# Fitting a helical minibinder to a DUF91 domain

How can a binder cover exposed hydrophobic side chains when charged ones stand right beside them? That is the problem posed by this site on a DUF91 domain-containing protein from Dyadobacter, where strands and loops mix isoleucines with arginine, lysine and glutamate. Every structure here, and every gain, loss or tie, is computed rather than measured.

The target: MSENCNPFDEAKFEICQEYADRRSIVSVKDERAKSEYIIDNTKRNLIVKLRVDNCLIKGSDKRKCDFLILDCSDKIAYFIELKGGDLGGATDQIISTVHMLAPRLKNFQFCCRIIQTQTNRTTQPKYIDKINSFLKEKHKINSQFKAANLIRIKSRQYTESI

The starting binder, 92 residues long: NHHKRLQIRLLQQQIRQLQQQIQQLQRAFRQVQRRMARNDREEEQSGGGGGDSERFEEASERYQKQILKLDKQIRRINQRIWRIQEQIQQLQ

Predicted starting complex, target first:
């Protein structure tokens, strides 16, 4: 049985952990937008949900994504941004968050997801190349960060199976 | 000792074979990315109107499913490599 793998164990971060359990449906939702990312946890892996924005990373001057989900069983860290339309900004928020939090996530693979609502100017090849270059660079520096690519999901709601 | 060195060599060979599989999947991943980018550019150039809007949406959803499936396959192979690397570390 996997144990809680949350590496943010300082007292100030205790409030950032929303839960740590084996629930079958892991939901990340923007309260104001209708955006939702769902992890279908049929395997009942141990999941830790952490709030990043205004919790693990504070300061209005710092770019950060919304949530971090840890799969303690498979050692996967999900970096989740629920974004309304600016792919470039969402990309920068993911990159900045990974850069700041990766030192504590040494044994994890990274899955980066941007949940984007409908927009007429959705994908620019340069932003996709920027994300892929960043993730390749992290793989070169530390093989424990052999992350999957960042994927932009063109849907208000999406379910991904573990 | 000799037995540990031989076992480490066999495990390292397994890693190389898995890395070759990742390369094949990464090439497929890049091909899908190019198709997605082409579809998005064509949608932008069309102004997003009319019946073509449904066609671009359906193609985008299809490519999205393909790329997520490839991403998951790559992650599973990386997990196997990581477990083999742990085995090598335990033998050293």

Substitutions are always in the binder. Each candidate is built on and compared with the reference, the best design so far.

## The middle of the target's sheet

Is binding lost with F29I/E57D/D71K/N78D? Yes, predicted binding collapses, and no convincing complex forms. In the reference, binder F29 rests on target N149 and I151, binder D71 forms a salt bridge with target R113, and binder N78 hydrogen-bonds to target Q109. Binder E57 has no stable partner. Lysine facing R113 could be repulsive, but the four substitutions cannot be judged separately.

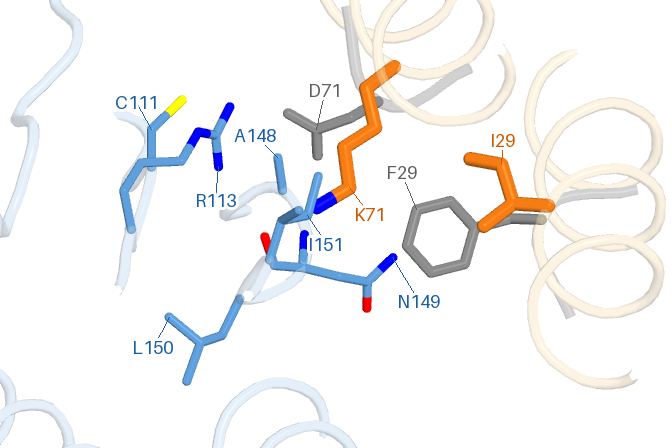
D71K and F29I are laid onto the earlier design's pose near target R113, N149 and I151, with old side chains gray, new ones orange and target residues blue. In every panel, a dashed line is a polar contact in that particular model; the discussion ignores those that don't recur across predictions.

Is R75H bad news for binding? Yes, predicted binding suffers badly, with no reliable pose. Binder R75 lies against target C111, makes a backbone hydrogen bond with Q109 and pairs with E160, despite the like charge of R113 nearby. A short, rigid ring may fit poorly where a flexible chain lay.

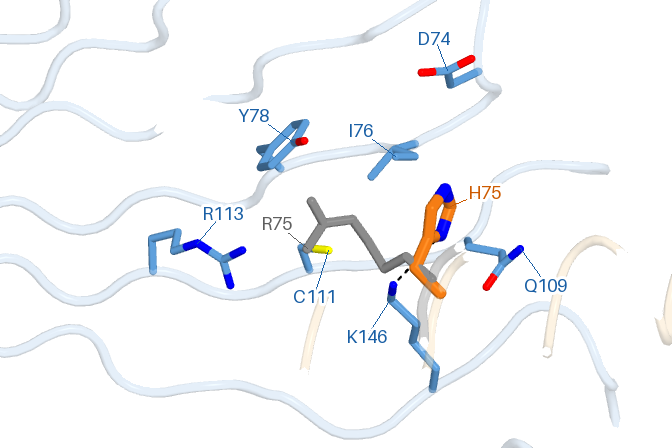
R75H is shown near target Q109, C111 and R113.

Would R75I be considered an affinity-maturing change? No, predicted affinity stays about flat, and the reference stands. Isoleucine gives up the salt bridge but escapes the like charge, keeps the backbone bond and packs on target I76 and C111. Binder W82 also settles against target F108 and Q109. A positive charge therefore seems dispensable at 75.

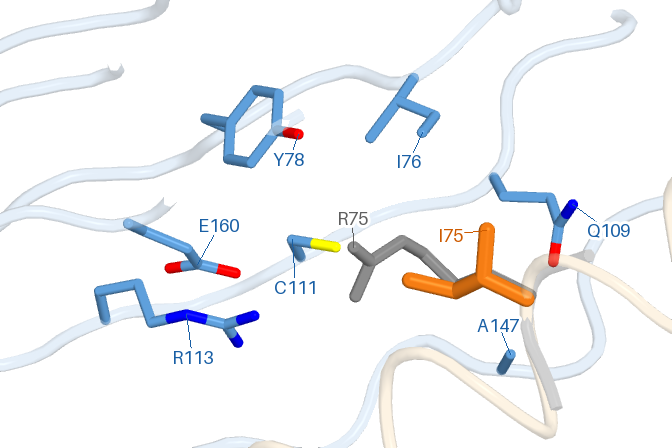
R75I is shown among target I76, Q109 and C111.

## The basic patch and the strand beside it

Is binding lost with D40Y? Yes, modelled binding declines. Binder D40 forms salt bridges with target R152 and K154, whereas tyrosine lies against Q124 and P125. Binder E57 picks up K154, but binder F29 slips off target I151. Aromatic packing appears to be poor compensation for an acid between two bases.

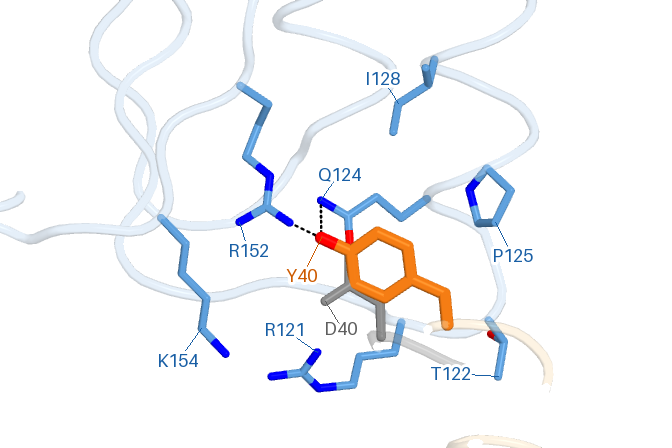
D40Y is shown with target Q124, P125, R152 and K154.

Does L68Y spell trouble for binding? Yes, predicted binding falls steeply, and the binder finds no dependable placement. Binder L68 nestles against target I151 and Y158. That space probably cannot take a larger ring with a polar tip.

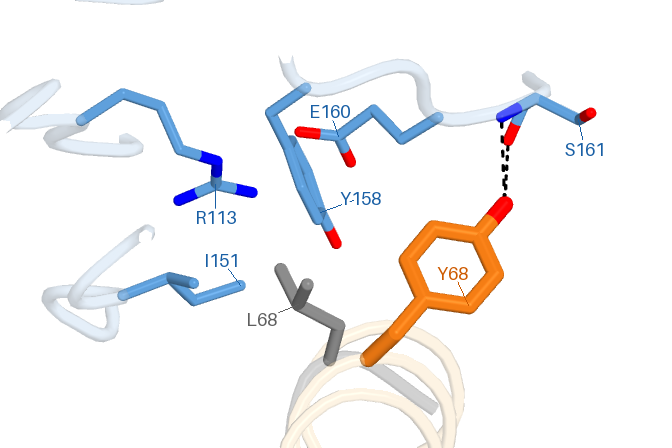
L68Y is shown beside target I151 and Y158.

## The edges of the contact

Would Q19S count as affinity maturation? Yes, predicted affinity rises, and this becomes the reference. Binder Q19 only grazes target K146, and serine has no steady contact, while binder N78 now packs on target A147. Trimming the side chain may let the helices settle, though the contacts offer little explanation.

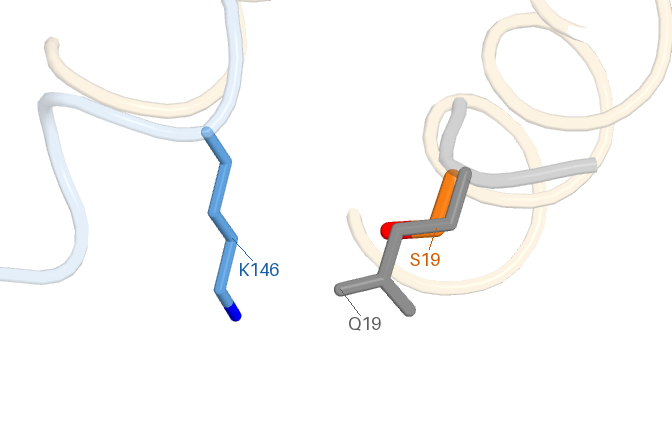
Q19S is shown near target K146.

Is binding lost with M36Q? Yes, it is predicted to decline. Methionine and glutamine both just brush target R152, so the contacts do not explain the loss.

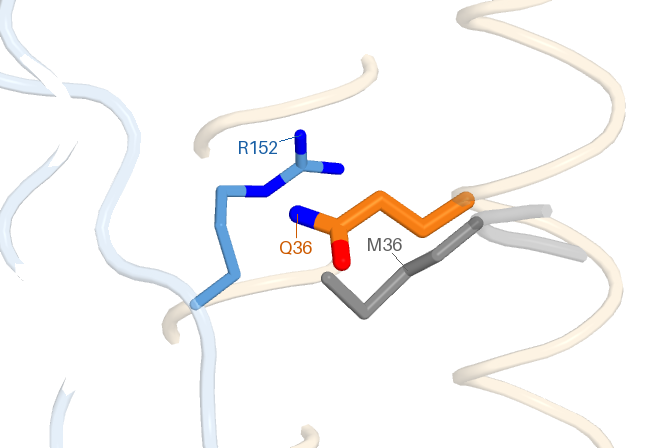
M36Q is shown beside target R152.

Is I67Y bad news? Yes, computed binding suffers. Both side chains pack on target I151, so touching that residue is not enough. A compact aliphatic group may simply fit it better.

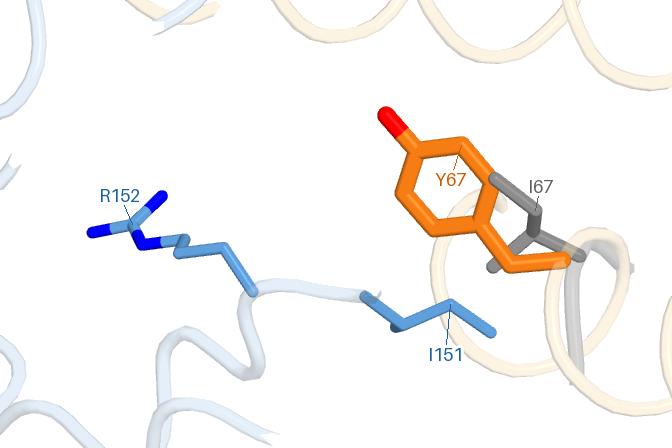
I67Y is shown with target I151 and R152.

Would Q33N mature affinity? No, predicted affinity erodes. Binder Q33 lightly touches target I131, N132, L135 and L150. Asparagine packs on target I128 instead, and binder N78 leaves target A147. The shorter amide may lack the reach this position needs.

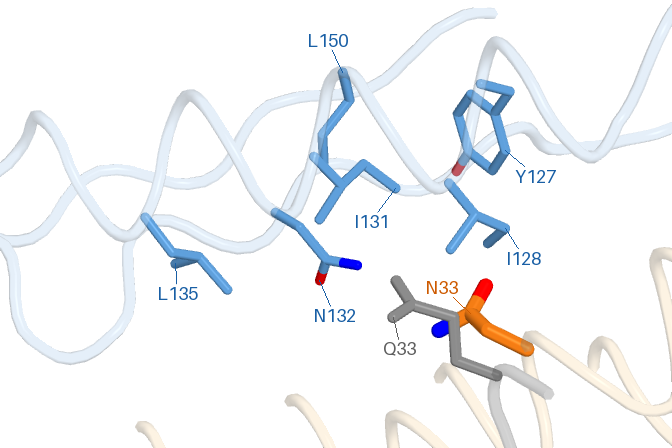
Q33N is shown among target I128, I131, N132, L135 and L150.

## The second helix and its neighbours

Is binding lost with R75T? Yes, modelled binding declines. Threonine keeps the backbone bond to target Q109 and touches I76, but loses the packing on C111 and the salt bridge to E160. Isoleucine did without that salt bridge at no cost, so the lost packing is the likelier cause.

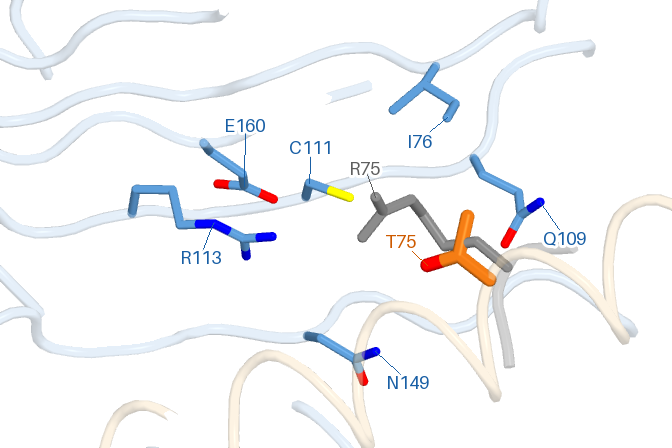
R75T is shown near target I76, Q109 and C111.

Is R34Q/I67L/D71E/Q79R bad news for binding? No, good news: predicted binding rises, and all four enter the reference. Binder E71 keeps the salt bridge to target R113 and the contact with I151, and its longer chain now packs on C111 and N149, replacing a hydrogen bond to N149. Binder L67 still covers target I151. Binder R79 only skims target D74, whose backbone the glutamine bonded to, and position 34 has no steady contact either way. Binder N78 again leaves target A147. The extra packing by glutamate is a plausible cause, but no substitution is isolated.

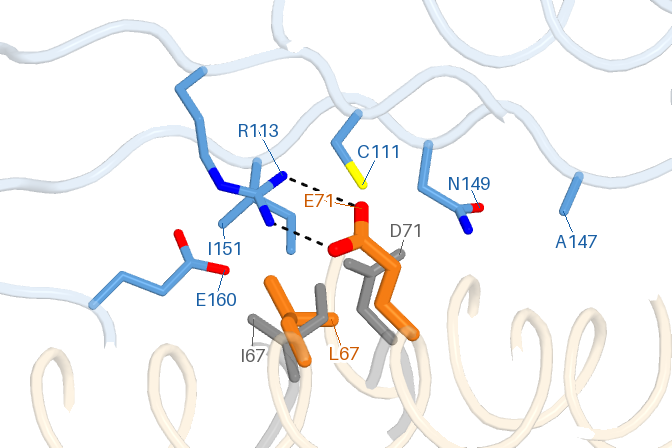
D71E and I67L are shown with target C111, R113, N149 and I151.

Would S60D be an affinity-maturing change? Yes, it is predicted to mature affinity, and the reference now includes it. Serine hardly reaches target K154, while aspartate packs against it and forms a salt bridge with R152. Elsewhere, binder S19, L68 and N78 gain contacts with target K146, E160 and A147, respectively. As at position 40, an acid appears to suit this basic patch.

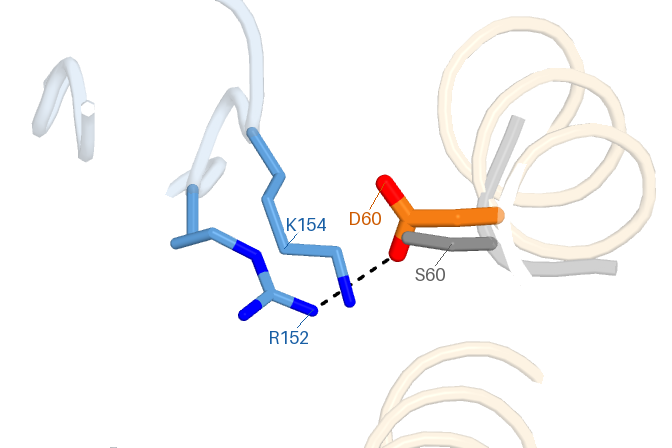
S60D is shown beside target R152 and K154.

Is binding lost with R75S? Yes, predicted binding weakens. In this reference, arginine packs on target I76, Q109 and C111. Serine hydrogen-bonds to Q109 but supplies none of that packing, and binder S19, Q64 and I74 lose contacts too. The position seems to need enough aliphatic carbon to cover C111, which threonine and serine lack and histidine's ring does not supply.

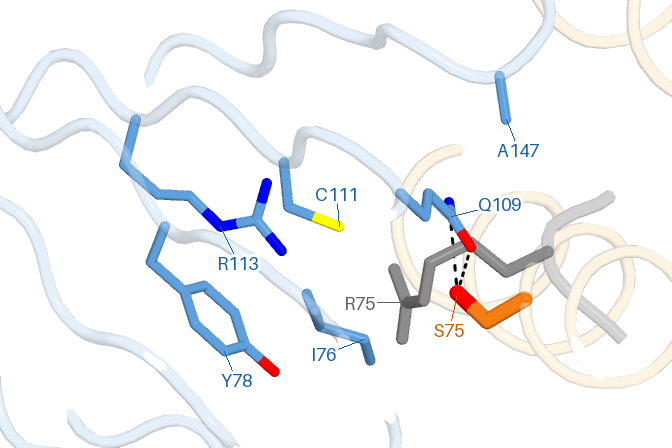
R75S is shown among target I76, Q109 and C111.

Does R30Y/M36Y/R41K/E71K bode ill for binding? Yes, predicted binding drops sharply, leaving no credible pose. Binder R30, M36 and R41 make only glancing contact with target N132, R152 and P125, while binder E71 pairs with target R113. Both candidates with lysine at 71 lose their pose, which suggests charge repulsion, though each carries other substitutions.

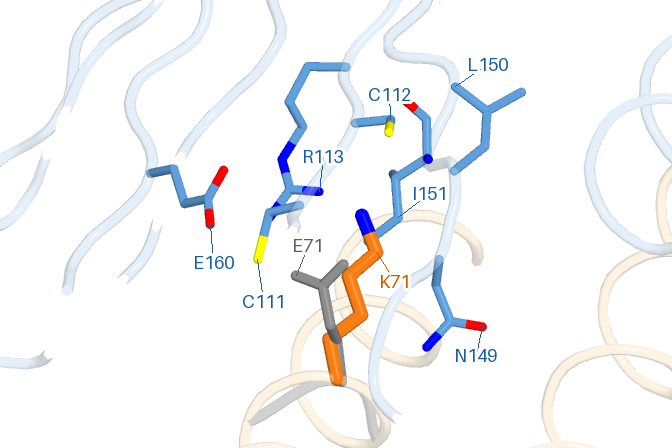
E71K is laid onto the earlier design's pose near target C111, R113, I151 and E160.

## The face of the first helix

Would F29I alone mature affinity? No, computed affinity erodes. Phenylalanine covers target N149 and I151, whereas isoleucine scarcely reaches N149. Binder L67 also loses target I151, and binder S19 and Q33 lose hydrogen bonds. A pose survives, so F29I probably does not account by itself for the earlier collapse.

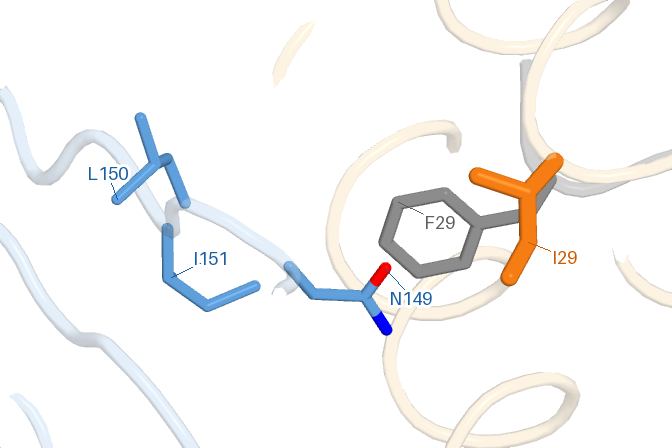
F29I is shown with target N149, L150 and I151.

Is binding lost with F29L? Yes, it is expected to decline. Leucine packs on target N149 but misses I151, and binder S19 and L68 lose their contacts with target K146 and E160. Neither aliphatic replacement reaches I151, suggesting that the span of the ring matters.

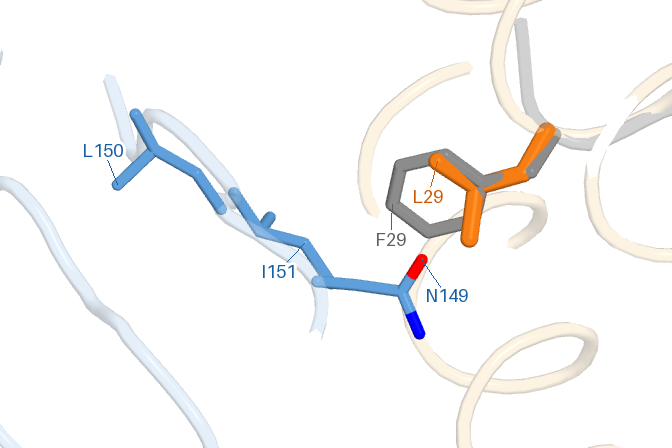
F29L is shown with target N149, L150 and I151.

Is R41E bad news for binding? No, the prediction is essentially neutral, and the reference is kept. Arginine brushes target P125, and glutamate brushes K126. Binder S19 and Q26 lose hydrogen bonds to target K146 and binder I74 leaves target A147, all without an evident net cost. This peripheral position seems to tolerate either charge.

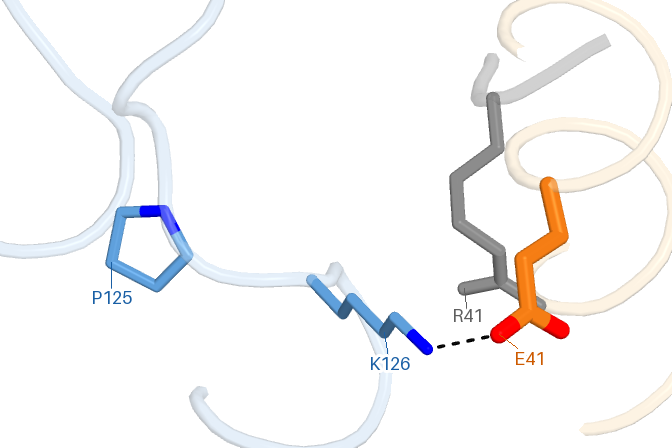
R41E is shown near target P125 and K126.

## The complex as a whole

The best design carries Q19S/R34Q/S60D/I67L/D71E/Q79R. It is predicted to bind far better than the start, with a confidently modelled interface.

Its sequence: NHHKRLQIRLLQQQIRQLSQQIQQLQRAFRQVQQRMARNDREEEQSGGGGGDSERFEEADERYQKQLLKLEKQIRRINRRIWRIQEQIQQLQ

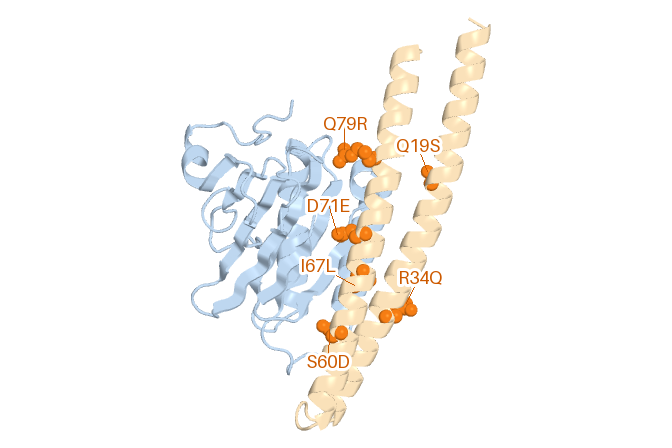
The final complex is shown with the target pale blue, the binder pale orange and side chains that differ from the start as orange spheres.

So what does this target want? The predictions favor a snug hydrophobic cover over target I151, made of phenylalanine at binder position 29 and compact aliphatic side chains at 67 and 68. They favor acids at binder 40 and 60, alongside E43, to meet target R152 and K154, and probably an acid at 71 to meet target R113. At binder 75 they favor arginine or isoleucine, either of which packs on target C111. Around the edge, they favor serine at binder 19, glutamine at 33 and methionine at 36.

The predictions count against tyrosine at binder 40, 67 or 68, isoleucine or leucine at 29, and histidine, threonine or serine at 75. Less certainly, they also count against a positive charge at 71.